# Designing a minibinder for a helix-turn-helix protein

The target is a helix-turn-helix domain-containing protein from Sphingomonadales, possibly just one domain of it.

Target sequence: MPSPNRTEHLRGQDRRPTVEPITMRVPDACRYLGIGRSTLYVLIAKGEVEIIKLGSSTLVLTASLRRLVDGRREPRGGLVEGDD

The target's site combines helical residues (V26, R37, S38, Y41, V42, I44, A45) with strand residues I51, K53 and T58 and loop residue S56. A 71-residue minibinder meets it through its own helices 2 and 3.

Starting binder: PNIAKKIKKQVEKIIKKEPNPRDAIIDLIEKEFLGKGNIDIVIKIVLAIEKYPVEKLADVIEKIIKEAEKQ

The two are predicted to dock like this:
């Protein structure tokens, strides 16, 4: 049986690629985009953010969030660092 | 109808007791409607929460729910 040290050696899984969630709840989607809930609901109403229903939950499709951002990117005309 | 009045009374309680009533009202609306596939009514109410004065929200939300029930 693997020892506890092998289990801690397998902590290298913390460095392995984390699979991005396919869906997320509304608060997580707001955090992901950096926007408020009202704005997120407006985007859902426009069809720019996509949701599914799973049981009693409404879940936001992560791919729709990425598509939204990618579609709104603008080429930068100067030597501007991205975040600022 | 009964659900519209029920929600109105709950909104009135939130406005009276909560230091951040708008956010608590959103929580209530999500709980009551989101899990039943009523995303459209949730959207309408959340947008109203952001646009109307707090003291008007109970009446506005009741009206939105009543209108949704007619459809």
């Amino acid at each position: 049986m693997p020892s506890p040290n092998r289990t801690e050696h397998l902590r290298g899984q913390d460095r392995r690629p984390t699979v991005e969630p396919i869906t997320m709840r509304v608060p997580d989607a707001c955090r992901y985009l950096g926007i408020g809930r009202s704005t997120l609901y407006v985007l859902i109403a426009k069809g720019e953010v996509e949701i599914i229903k799973l049981g009693s939950s409404t879940l936001v499709l992560t791919a729709s969030l990425r598509r939204l951002v990618d579609g709104r990117r603008e080429p930068r005309g100067g030597l501007v660092e991205g975040d600022d | 109808p009964n659900i519209a009045k029920k929600i109105k009374k709950q909104v009135e309680k939130i406005i009276k007791k909560e230091p951040n009533p708008r956010d608590a009202i959103i929580d209530l609306i999500e709980k009551e409607f989101l899990g039943k596939g009523n995303i459209d009514i949730v959207i309408k109410i959340v947008l109203a929460i952001e646009k109307y004065p707090v003291e008007k929200l109970a009446d506005v939300i009741e009206k939105i729910i009543k209108e949704a029930e007619k459809q």

Nothing here was made or tested: structures and binding effects alike are computed. Every substitution is in the binder, and each mutant is built on the running best, initially the starting design.

## Mutant 1: L34H, G37E, I39W

Q: L34 rests on target T58, loop residue G37 grazes target K53, and I39 lies against target Y41. How would L34H, G37E and I39W change engagement?

A: They weaken predicted engagement, and no reliable pose emerges. Added bulk may crowd the interface, but no single substitution can be blamed.

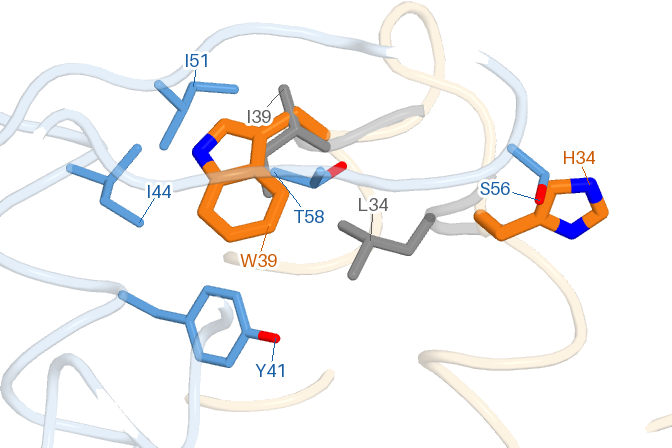
I39W and L34H overlaid on the earlier pose near target Y41, I44 and T58, with old side chains gray, new ones orange and target residues blue. Dashes in these pictures mark polar contacts in a single prediction; the text goes by what most predictions agree on, which may be fewer bonds.

## Mutant 2: L34Y

Q: L34, in helix 2, leans on target T58. Does L34Y retain, exceed or fall short of the running best's binding?

A: It retains it, by prediction. Tyrosine touches target V26 and T58 and hydrogen-bonds to the T58 backbone, while binder D40 gains a salt bridge to target K53. These additions bring no clear advantage, so L34 stays.

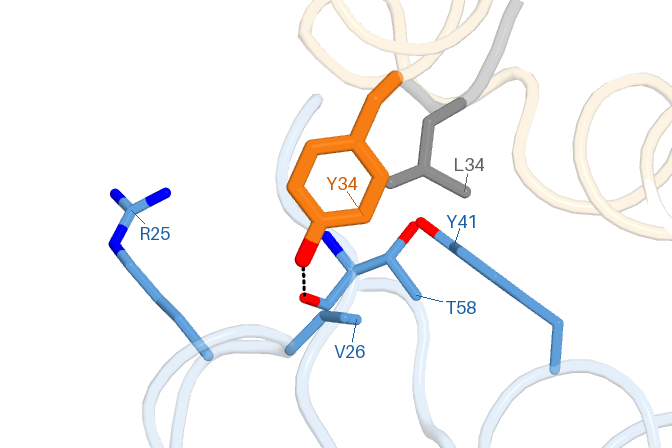
L34Y with target R25, V26, Y41 and T58.

## Mutant 3: D23W, L34F

Q: D23, in helix 2, holds target R37 by a salt bridge and a backbone hydrogen bond; L34 meets target T58. Is the D23W, L34F mutant a stronger binder?

A: No, it is predicted to be weaker, and its placement is uncertain. Since position 34 accepts tyrosine, losing the charge at 23 is the likelier cause.

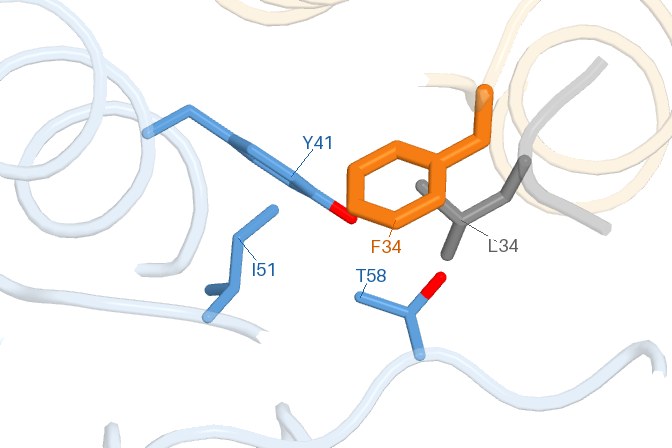
L34F with target Y41, I51 and T58.

## Mutant 4: L34G

Q: L34G removes the side chain that touches target T58. What is its effect on binding?

A: Neutral: predicted binding is about the same. Glycine makes no lasting contact, while binder I39 now reaches target T58, perhaps compensating. The leucine appears dispensable, though it is kept.

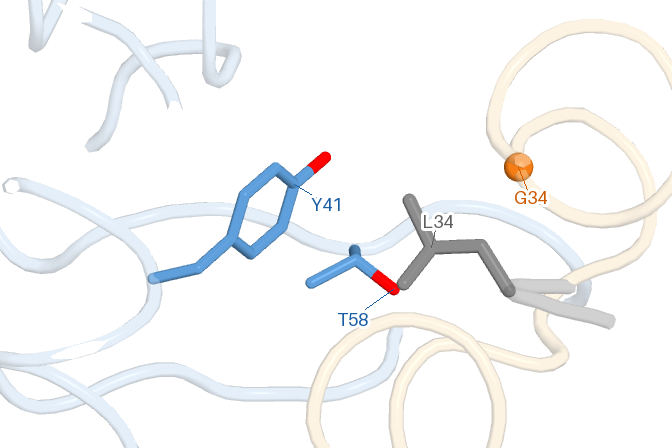
L34G with target Y41 and T58.

## Mutant 5: L34H, G35E

Q: Beside L34 and its partner, target T58, binder G35 brushes target G55 and S56. How would L34H with G35E change engagement?

A: Predicted engagement is essentially unchanged. Histidine rests on target T58 and hydrogen-bonds to it, while glutamate only skims target S56. This edge seems tolerant, and the starting design remains the running best.

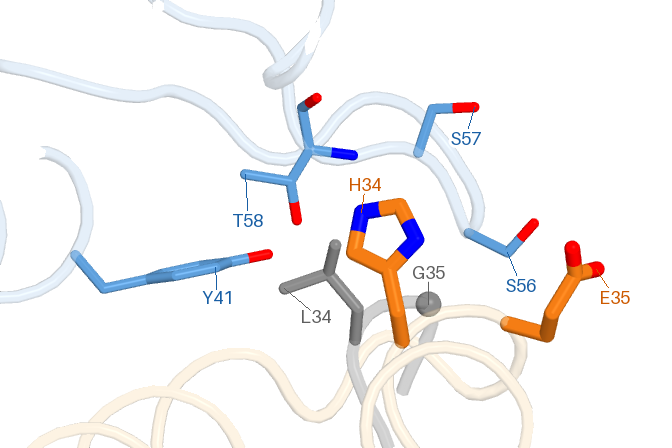
L34H and G35E with target Y41, S56, S57 and T58.

## Mutant 6: K70A

Q: K70, in helix 4, has no lasting target contact. Does K70A retain, exceed or fall short of the running best's binding?

A: It exceeds it in the prediction and becomes the running best. Alanine makes no contact either, yet the binder's G35 and G37 backbones now hydrogen-bond to target S56, and I39 reaches target T58. Any influence is presumably indirect.

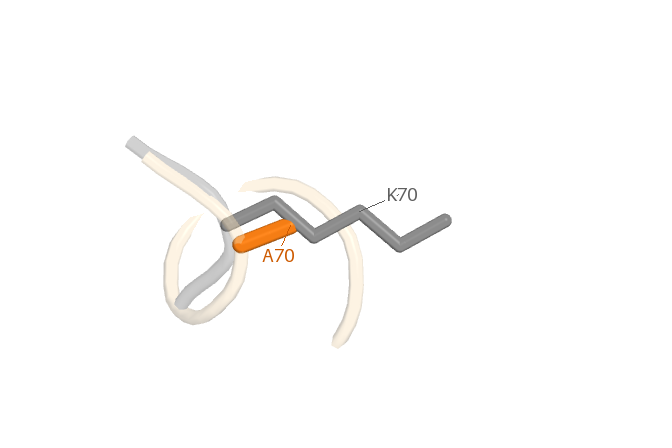
K70A, with the old binder overlaid on the new pose and no target residue close enough to draw.

## Mutant 7: E30I

Q: E30, in helix 2, lies against target R37 and Y41, forming a salt bridge with the arginine and a hydrogen bond with the tyrosine. Is E30I a stronger binder?

A: No, it is predicted to be far weaker, with no dependable pose. Isoleucine can make neither polar bond, suggesting that the carboxylate anchors the interface.

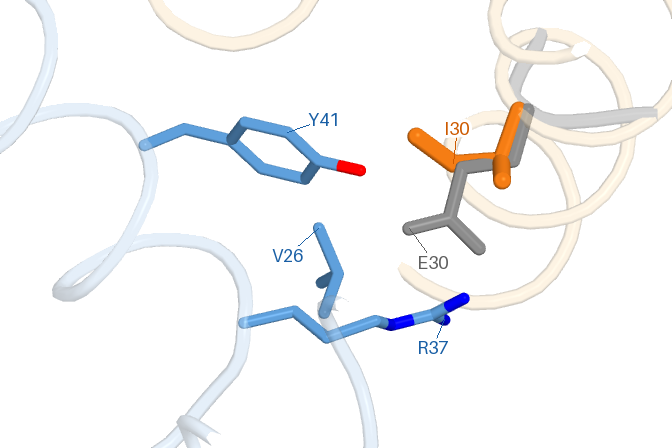
E30I overlaid on the earlier pose, with target V26, R37 and Y41.

## Mutant 8: I26L, E30D, K36V

Q: In helix 2, I26 rests on target R37, E30 links target R37 and Y41, and K36 grazes target S56. What is the effect of I26L, E30D and K36V?

A: Strongly unfavourable: predicted binding suffers, and the pose is unresolved. Aspartate keeps the charge but is a carbon shorter and may not reach both partners. The other substitutions could also contribute.

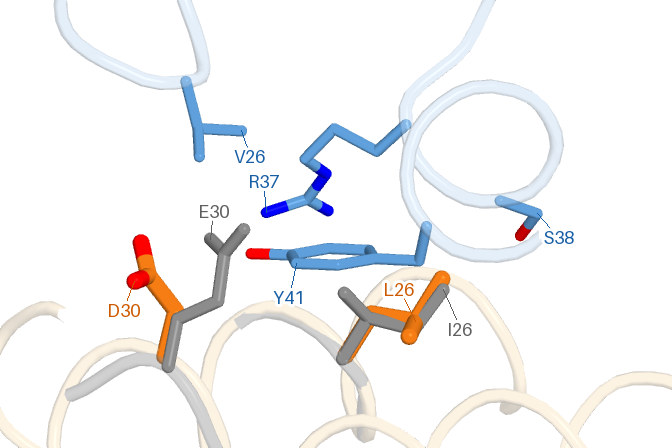
E30D and I26L overlaid on the earlier pose, with target V26, R37, S38 and Y41.

## Mutant 9: V46F, L47I, E50K

Q: In helix 3, V46 touches target S38 and Y41, L47 covers target V42, and E50 hydrogen-bonds to target S38. How would V46F, L47I and E50K change engagement?

A: They weaken predicted engagement. Phenylalanine keeps only target Y41, isoleucine scarcely reaches target V42, and lysine lies on target S38 while hydrogen-bonding to target T39. The binder shifts, losing E30's packing against target R37 and backbone bonds to target S56 and K53. The larger ring may force this move, though its effect is not isolated.

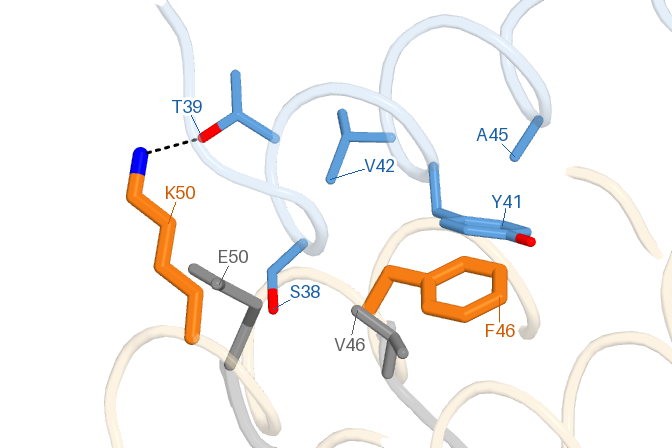
V46F and E50K with target S38, T39, Y41, V42 and A45.

## Mutant 10: L34N, E50D

Q: L34 sits on target T58, and E50 hydrogen-bonds to target S38. Does L34N with E50D retain, exceed or fall short of the running best's binding?

A: It is predicted to fall short. Asparagine only brushes target S56, S57 and T58, and aspartate touches target S38 without the hydrogen bond. Binder G37 also loses its backbone bond to target K53. Given the tolerance at 34, E50D is the likelier cause.

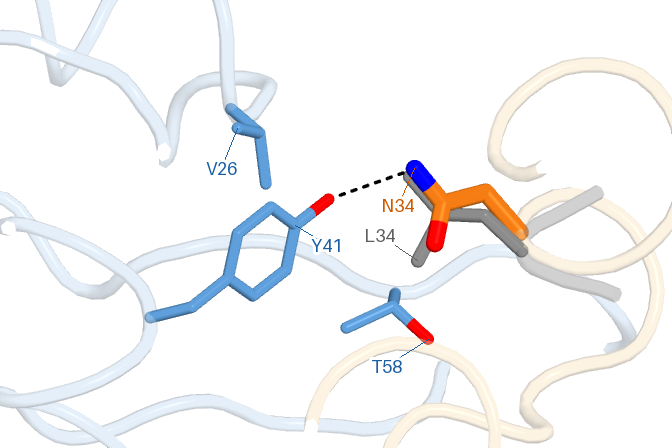
L34N with target V26, Y41 and T58.

## Mutant 11: D23H, I26F

Q: D23 pairs its charge with target R37, and I26 lies against that same arginine. Is the D23H, I26F mutant a stronger binder?

A: No, weaker by prediction. Phenylalanine spreads across target R37, S38 and Y41, but histidine makes no lasting contact. The broader packing apparently cannot replace the salt bridge.

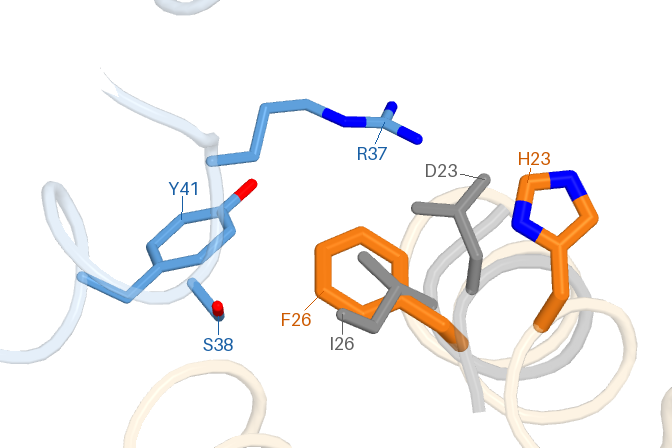
I26F and D23H with target R37, S38 and Y41.

## Mutant 12: G35S, E50N

Q: G35 hydrogen-bonds through its backbone to target S56, while E50 touches and hydrogen-bonds to target S38. What is the effect of G35S with E50N?

A: Strongly favourable: predicted binding improves greatly, making this the running best. Yet serine only grazes target S56, and asparagine only skims target S38 and V42. A small neutral amide may suit this uncharged patch, but the contacts do not explain the gain, and neither substitution is tried alone.

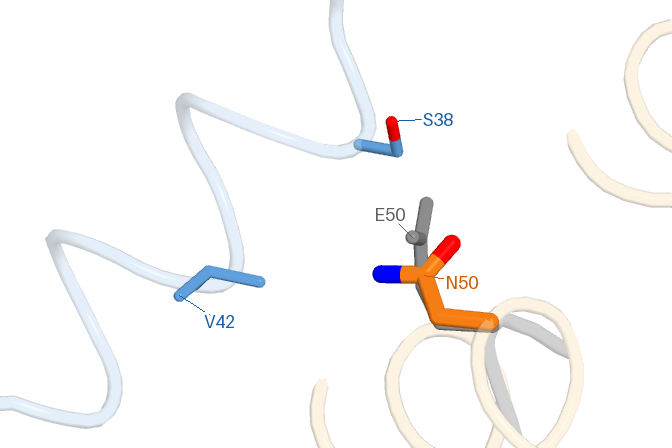
E50N with target S38 and V42.

## Mutant 13: K31R

Q: K31, in helix 2, has no persistent target contact. How would K31R change engagement?

A: It leaves predicted engagement about the same. Arginine preserves the charge and likewise finds no partner, so K31 stays.

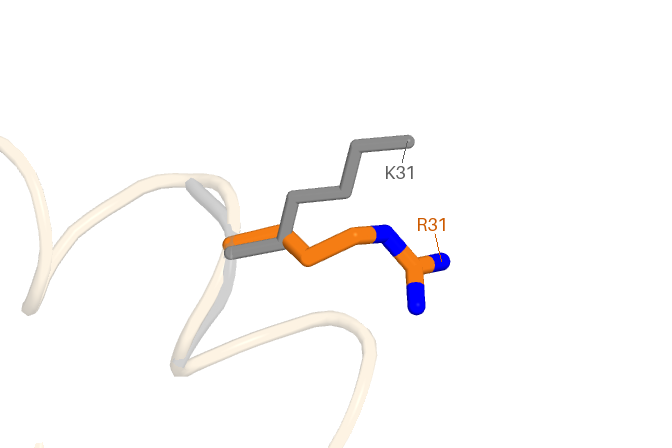
K31R, with no target residue close enough to draw.

## Mutant 14: I39L

Q: I39, in helix 3, nestles against target Y41 and T58. Does I39L retain, exceed or fall short of the running best's binding?

A: It falls short in the prediction. Leucine keeps both partners and adds target I51, so the contacts offer no explanation. Isoleucine's branching close to the backbone may simply fit better.

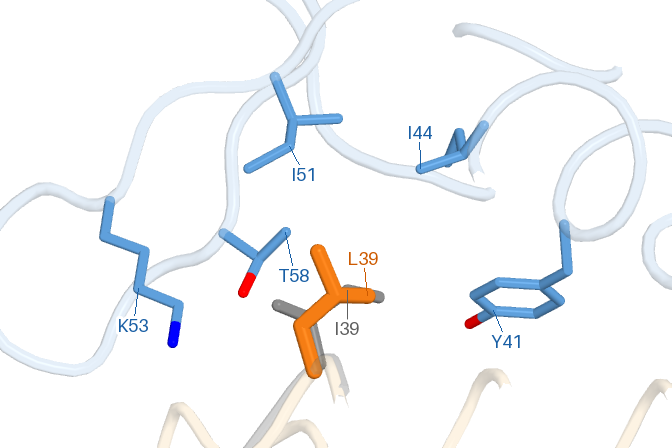
I39L with target Y41, I44, I51, K53 and T58.

## Mutant 15: P1S, A4P, K6R

Q: P1, at the binder's tip, and A4 and K6, in helix 1, make no lasting target contact. Is the P1S, A4P, K6R mutant a stronger binder?

A: Yes, it is predicted to be stronger and becomes the running best. None of the new residues engages the target steadily. They may alter how helix 1 begins, but that is conjecture.

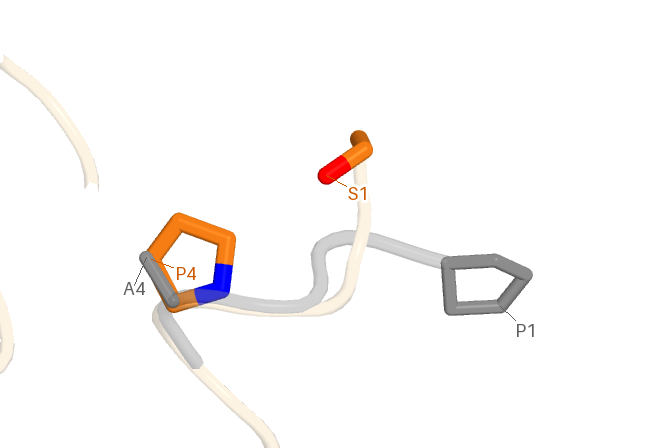
P1S and A4P, with the old binder overlaid on the new pose and no target residue close enough to draw.

## Mutant 16: I39E

Q: I39 now lies against target Y41, I51 and T58. What is the effect of I39E?

A: Unfavourable: predicted binding suffers. Glutamate keeps target I51 and T58, hydrogen-bonds to the threonine and forms a salt bridge with target K53, but leaves target Y41. Placing a charge in this largely nonpolar patch probably costs more than the new bonds repay.

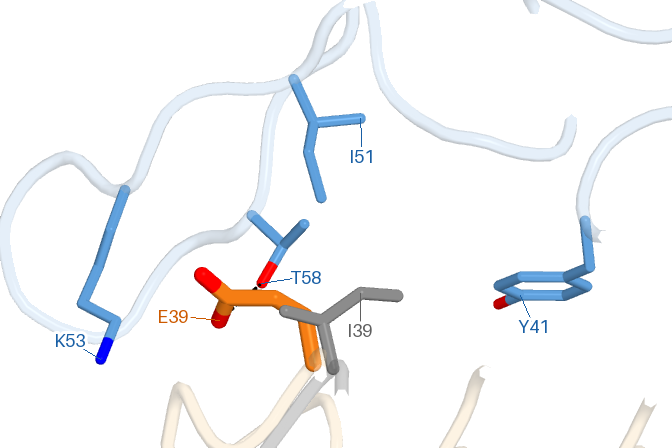
I39E with target Y41, I51, K53 and T58.

## What this target wants

Mutant 15 is the overall best, carrying P1S, A4P, K6R, G35S, E50N and K70A. It is predicted to bind far better than the starting design, with a confidently modelled interface.

Final binder: SNIPKRIKKQVEKIIKKEPNPRDAIIDLIEKEFLSKGNIDIVIKIVLAINKYPVEKLADVIEKIIKEAEAQ

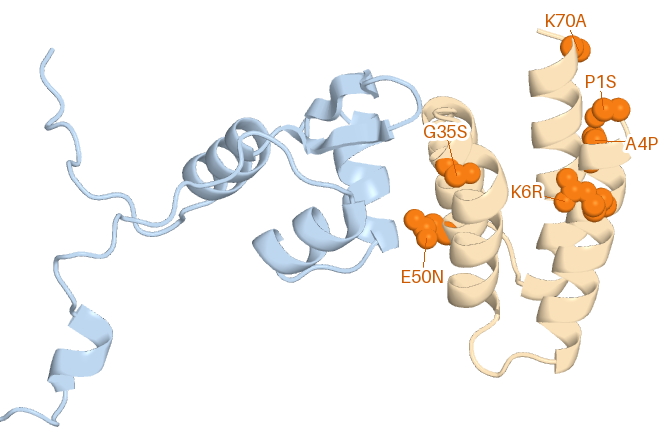
The final complex, with the target pale blue, the binder pale orange and side chains that differ from the start as orange spheres.

The predictions favour acidic binder residues around target R37: D23, D27 and especially E30, which also hydrogen-bonds to target Y41. Binder I26 packs against the same arginine.

On helix 3, they favour compact hydrophobic side chains: binder I39, V42 and V46 around target Y41, and I43 against target I44 and A45. At the edges, they favour binder S35 together with N50, which hydrogen-bonds to target S38 in the final model, where the binder's G37 backbone also bonds to target S56. Position 34 accepts varied side chains, and positions away from the interface can matter.

The predictions argue against replacing E30 or I39 and, less certainly, against losing the acid at 23 or adding bulk at 46. Extra contacts alone do not ensure better predicted binding.